# Side-chain changes in a minibinder for bleomycin resistance protein

The target is bleomycin resistance protein.

Target sequence: MEARLYVYLSYADAPAALEWLQEVGFEIVRRQDGPNDTVVHAEARMGEAVVMLASSDAGYQRPPLVGQSTGQGLYLLVGDVDDFHRRAVAAGGISVIEPEDTEWGSRRSRVLDPQGQEWSAGTYQPGS

Starting binder sequence: GFNFYEDLTKKQQIKIMRIAAKAAKKDKEVHKLFAKLILAKREGGEEGQREALKYLLAIAEYLERTGQIASFTEDQLETFYEVLGILREKARQ

Computed backbone of the complex, before any changes:
């Protein structure tokens, strides 16, 4: 049986989340707005990566940041980790791990977006 | 427990956070305070909420002191001062 994994993010301010995603390099490929400046459903794409998001419909809380992780982050395989990190911070994100080389020959970084969602970016291809 | 924005409506919370995030993109000092605010919110608990109140209030007072509110729309100004008043009252508790 074949499957694909997609993340679905719930944001207190989904319009602002979409702006941040665009500034870091995502393209908004679908957006359905609701009342009171809400987003019922949106899809943002960067290359083959697609994320889904909507305005929160409850008081969802993300796990706390402990050290350098919330325990539930997203990983983006990107060609240029430094450029992604620079864009993410310039767009209002907060650096948690500055771009660094790992002992395994990859490069990585980590940010929180302005609403606290954790994003890692790296050159390591998982699942191979 | 203590929740620094329990007296803010959801609309007020969204608007004040948009103001802070936008300012953080253009002002290095606001960015430092905003990072502390987000980290305090993510740590949670009573101490995290009190720290978040401190940093959000510091951002608001900095924006006022530096004249950055001059570029706000009427709606932004109304929300800004409504929220500032609530935060100052909460900080006294």
């Amino acid at each position: 049986m074949e499957a694909r994994l997609y993340v679905y993010l719930s944001y207190a301010d989904a319009p602002a989340a979409l702006e941040w995603l665009q500034e870091v390099g995502f393209e908004i490929v679908r957006r359905q707005d609701g009342p009171n400046d809400t987003v019922v459903h949106a899809e943002a794409r960067m290359g083959e990566a697609v994320v889904m998001l909507a305005s929160s419909d409850a008081g969802y809380q993300r796990p706390p940041l402990v050290g350098q992780s919330t325990g539930q982050g997203l990983y983006l395989l990107v060609g240029d980790v430094d450029d992604f990190h620079r864009r993410a911070v310039a767009a209002g994100g907060i650096s948690v791990i500055e771009p660094e080389d790992t002992e395994w020959g990859s490069r990585r970084s980590r940010v929180l977006d302005p609403q606290g969602q954790e994003w890692s970016a790296g050159t390591y291809q998982p699942g191979s | 427990g203590f929740n620094f924005y329990e007296d803010l409506t959801k609309k007020q919370q969204i608007k004040i956070m948009r103001i802070a995030a936008k300012a953080a993109k253009k002002d290095k000092e606001v960015h430092k305070l905003f990072a502390k605010l987000i980290l305090a919110k993510r740590e949670g608990g009573e101490e995290g909420q009190r720290e978040a109140l401190k940093y959000l209030l510091a951002i608001a007072e900095y924006l006022e002191r530096t004249g950055q509110i001059a570029s706000f729309t009427e709606d932004q100004l109304e929300t800004f001062y409504e929220v500032l008043g609530i935060l100052r009252e909460k900080a006294r508790q």

All structures and binding outcomes described here come from computational prediction, not measurement.

## 1. Candidate T9S

Changing the binder's T9 to serine is predicted to be advantageous. Neither side chain at this loop position touches the target consistently, although binder L39 now rests against target L65. Removing a methyl group may subtly shift the binder, but the local contacts do not explain the gain. T9S enters the baseline, the best design so far.

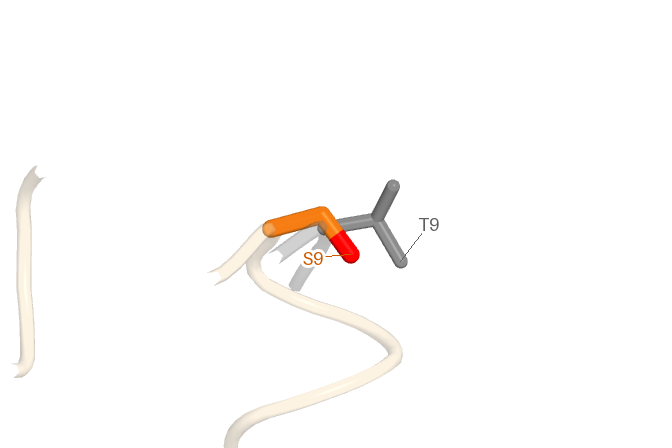
T9S is shown with no target residue close enough to draw; in the close-ups, old side chains are gray, new ones orange and target residues blue. Here and below, any dashes link polar atoms that lie close in one sampled model; the description keeps to bonds found in a majority of the models.

## 2. Candidate I14E

I14E, in the binder's first helix, is predicted to be severely damaging. The isoleucine lies against target D13, whereas the candidate yields no reliable model of the complex. Glutamate would bring a negative charge next to that aspartate, making repulsion a plausible cause. I14 stays.

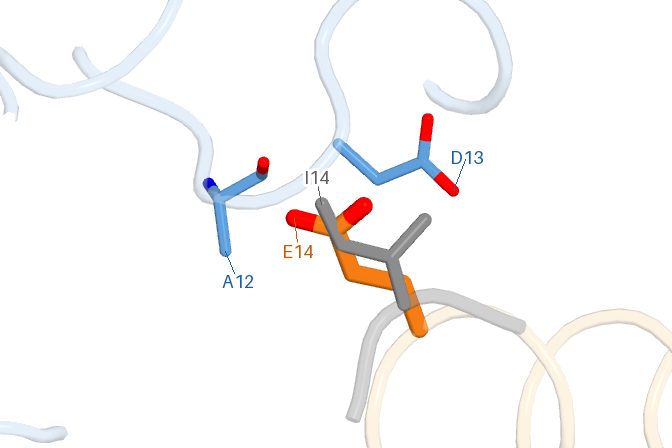
I14E is shown beside target A12 and D13.

## 3. Candidate F34L

Severe damage is predicted for F34L, in the second helix. The baseline's phenylalanine contacts target I94 and P114, but with leucine the binder cannot be placed with confidence. Leucine is also hydrophobic, so this patch probably depends on the reach or flat face of the ring. The change is discarded.

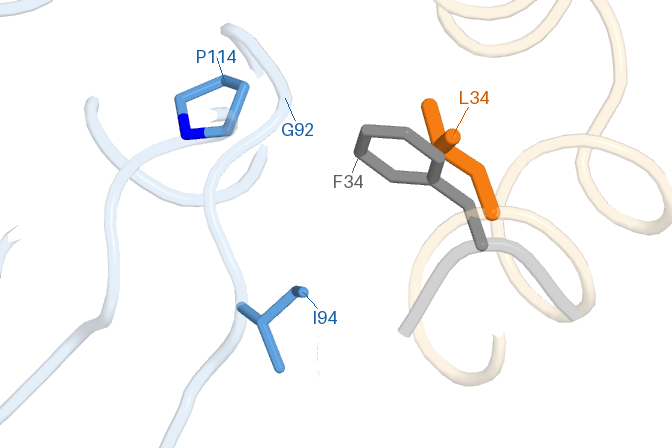
F34L is shown with target G92, I94 and P114.

## 4. Candidate Y5D

The loop change Y5D is predicted to be damaging. Tyrosine lies against target Q61, which the shorter aspartate only grazes. The lost ring surface may account for the decline, and the baseline keeps Y5.

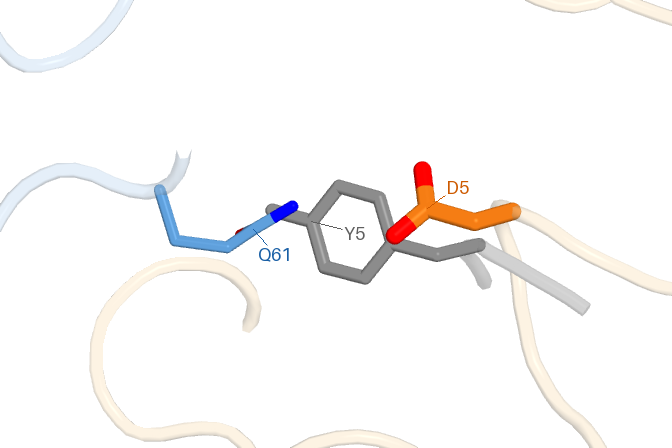
Y5D is shown next to target Q61.

## 5. Candidate H31I

In the second helix, H31I is predicted to be highly damaging. Histidine only brushes target V89 and G93, yet the isoleucine candidate has no dependable binding orientation. Such light contact does not readily explain the loss, though histidine's flat shape or hydrogen-bonding ability may matter. H31 is retained.

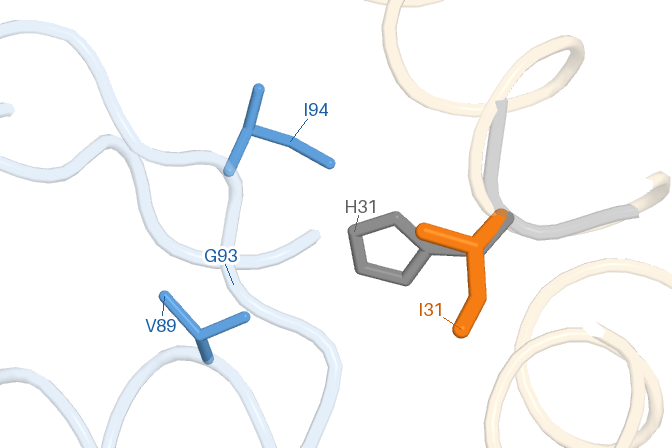
H31I, laid onto the baseline's pose, is shown with target V89, G93 and I94.

## 6. Candidate A35L

For A35L, the prediction is again heavily damaging. Alanine in the second helix sits against target I94, and no convincing complex emerges with leucine. The helix presumably approaches this target strand too closely to admit a larger side chain, so A35 remains.

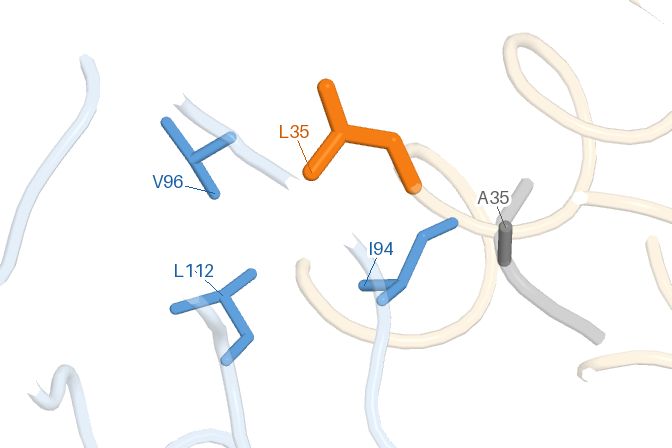
A35L is shown with target I94, V96 and L112.

## 7. Candidate K25L

K25L is predicted to be very damaging. This lysine in the first helix forms a salt bridge with target E23 and contacts A91; with leucine, the binder's placement becomes uncertain. Leucine can offer nonpolar contact but cannot pair with a carboxylate, which suggests that the charge matters. The baseline is unchanged.

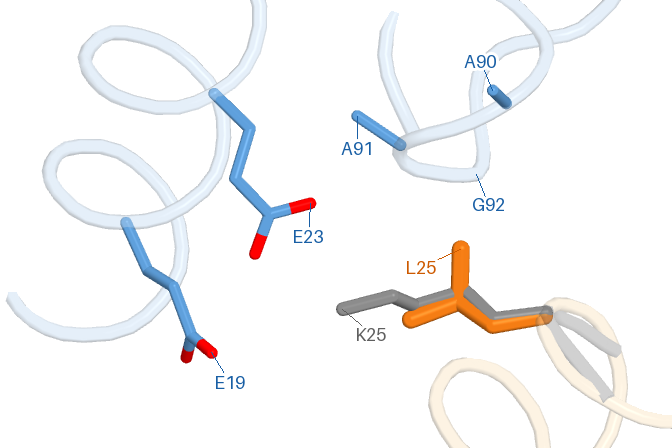
K25L, overlaid on the baseline's pose, is shown with target E19, E23, A90, A91 and G92.

## 8. Candidate A21W

A21W, also in the first helix, is predicted to be highly advantageous. Alanine makes no lasting contact, whereas tryptophan reaches target A16, E19, W20 and P114 and forms a hydrogen bond to the backbone of A91. The indole appears to fill vacant space, combining a broad nonpolar face with an NH donor. It joins T9S in the baseline.

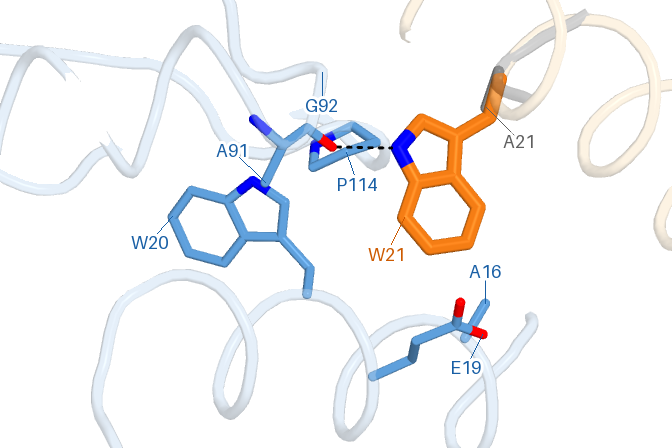
A21W is shown among target A16, E19, W20, A91, G92 and P114.

## 9. Candidate R42E

Reversing a charge in the second helix with R42E is predicted to be severely damaging. Arginine lies against target R62, despite their like charges, and against G116, whose backbone it hydrogen-bonds. Glutamate gains no salt bridge to R62 and only skims P64, L65, L112, Q115 and G116, while binder L39 loses target L65. A carboxylate cannot donate a hydrogen bond to a backbone carbonyl, which may explain the poor fit. R42E is not kept.

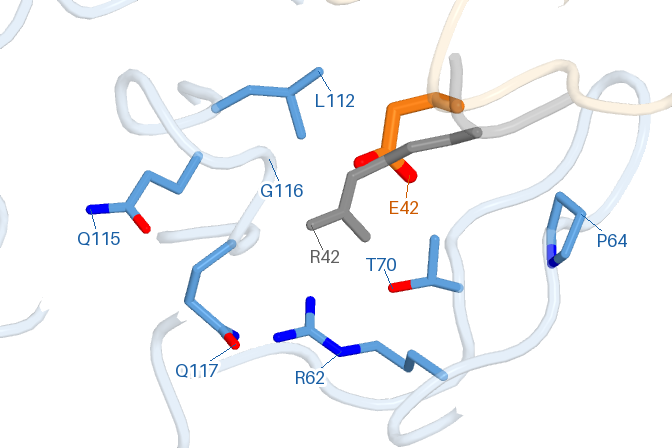
R42E is shown with target R62, P64, T70, L112, Q115, G116 and Q117.

## 10. Candidate I69V

I69V is predicted to be tolerated, performing about as well as the baseline. Neither residue in this binder loop engages the target consistently, so shortening the side chain seems to matter little. With no clear gain, I69 stays.

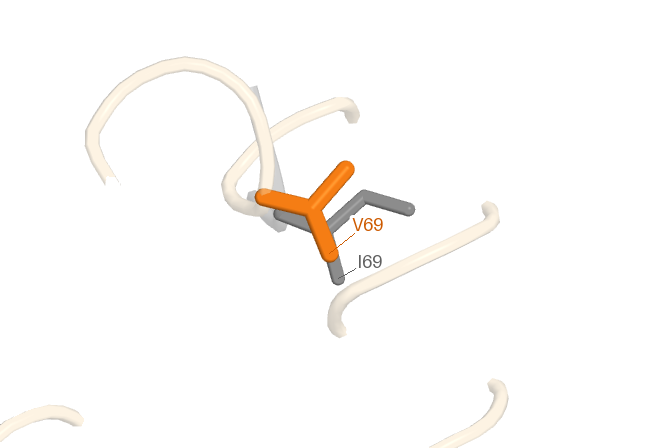
I69V is shown with no target residue near enough to draw.

## 11. Candidate I14A

Trimming the first helix's I14 to alanine, I14A, is predicted to be damaging, though less so than I14E. The contact with target D13 dwindles to a faint touch. Since alanine is uncharged, side-chain bulk apparently contributes here in its own right. The baseline keeps isoleucine.

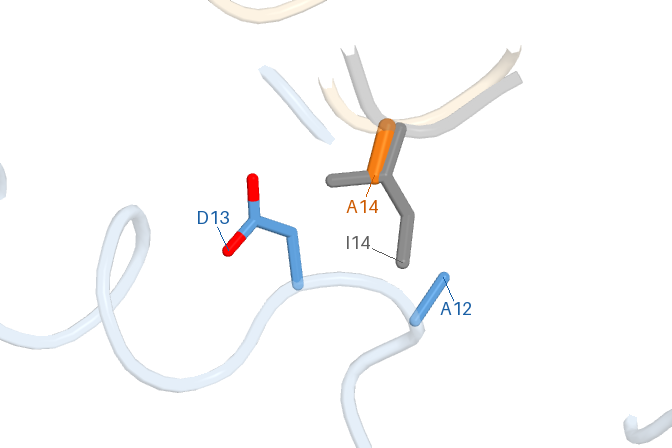
I14A is shown beside target A12 and D13.

## 12. Candidate R42Q

R42Q is predicted to be advantageous. Glutamine preserves arginine's contacts with target R62 and G116, including the hydrogen bond to the G116 backbone, and adds one to the backbone of P63. Its neutral amide probably suits the site because it avoids repelling R62 while, unlike glutamate, still donating hydrogen bonds. The baseline now carries T9S, A21W and R42Q.

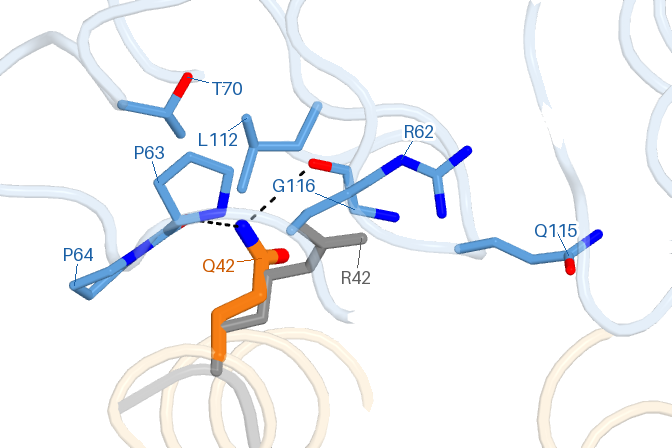
R42Q is shown with target R62, P63, P64, T70, L112, Q115 and G116.

## 13. Candidate W21Y

Exchanging one aromatic residue for another, W21Y, is predicted to be damaging. Tyrosine keeps target A16 and P114 but loses E19, W20 and the hydrogen bond to A91, suggesting that its smaller ring fills the site less well.

Elsewhere, binder I14 gains contact with target A12, F34 with I94, and K25 forms a salt bridge with E19. Against this, binder L39 leaves target L65 and Q42 loses its hydrogen bond to P63. W21 is retained.

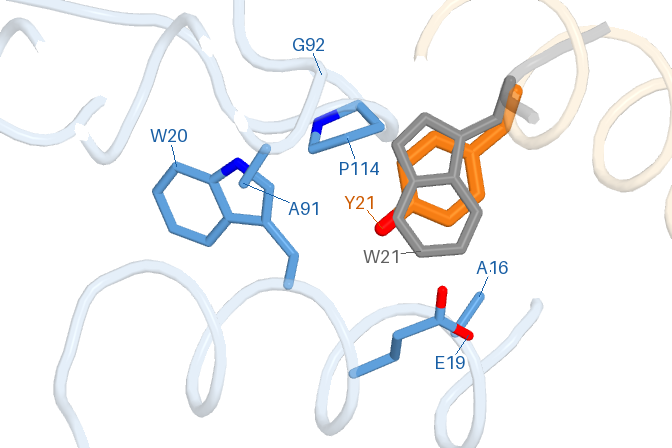
W21Y is shown among target A16, E19, W20, A91, G92 and P114.

## 14. Candidate I14V

With I14V, the prediction is essentially unchanged, so valine is tolerated. It maintains the contact with target D13, and binder K25 gains a salt bridge to target E19. A branched nonpolar side chain seems sufficient where alanine and glutamate fall short, but the baseline keeps I14.

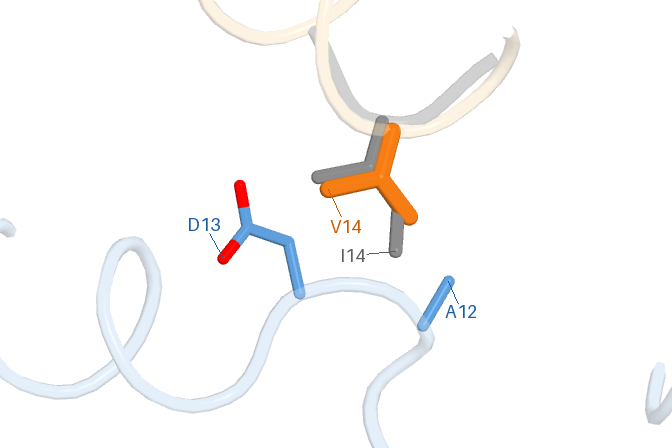
I14V is shown beside target A12 and D13.

## 15. Candidate K10W

K10W, early in the first helix, is predicted to be damaging. Neither lysine nor tryptophan holds a contact with the target. Binder F34 gains target I94, but L39 loses L65, and Q42 loses both its R62 contact and its hydrogen bond to P63. The cost may therefore be indirect, arising from a shift in how the binder sits. K10 stays.

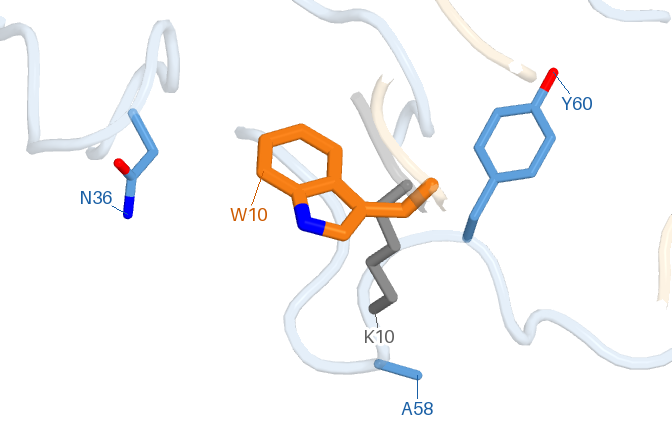
K10W is shown with target N36, A58 and Y60.

## 16. Candidate Q42F

Q42F is predicted to be damaging. Phenylalanine contacts target Q115 and G116 but gives up R62 and the hydrogen bonds to the P63 and G116 backbones, while binder K25 gains close contact with target E23. As with glutamate, the lack of a side-chain donor is a likely reason for the decline. Q42 remains.

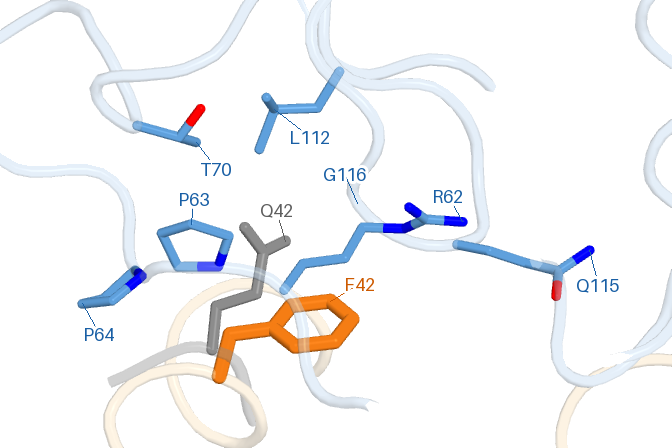
Q42F is shown with target R62, P63, P64, T70, L112, Q115 and G116.

## 17. The resulting design and the target's preferences

The best design combines T9S, A21W and R42Q. It has a confidently modelled interface and is predicted to bind far better than the starting design.

Final binder sequence: GFNFYEDLSKKQQIKIMRIAWKAAKKDKEVHKLFAKLILAKQEGGEEGQREALKYLLAIAEYLERTGQIASFTEDQLETFYEVLGILREKARQ

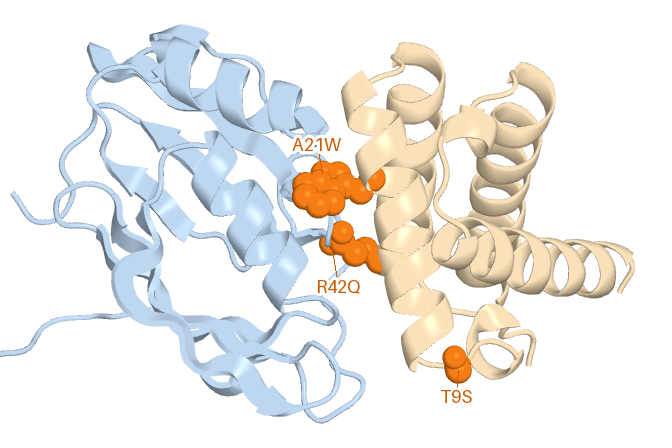
The final complex is shown with the target pale blue, the binder pale orange and the side chains that differ from the start as orange spheres.

On the binder's first helix, the predictions favor tryptophan at position 21, covering target A16, E19, W20 and P114 and hydrogen-bonding to the A91 backbone. Position 14 suits isoleucine or valine against target D13. Positive side chains meet the surrounding acidic residues: binder K25 pairs with target E23, K22 with E19, and R18 with D13 and D37, although only K25 is tested by a change.

On the second helix, they favor an aromatic ring at position 34 against target P114, a small residue at 35 against I94, and a neutral hydrogen-bond donor at 42 for the P63 and G116 backbones. Histidine is preferred at 31, where the final model shows it contacting target V89 and hydrogen-bonding to the G93 backbone. Binder I38 and L39, both untested, add nonpolar contact with target I94 and L65. Outside these helices, serine is favored at 9 and tyrosine at 5.

The predictions argue against acidic residues at binder positions 5, 14 and 42, smaller side chains at 21 and 34, alanine at 14, and aliphatic replacements for K25 or H31. They also disfavor leucine at 35, tryptophan at 10 and phenylalanine at 42: a large hydrophobic side chain appears to help only where it has both room and a matching target surface.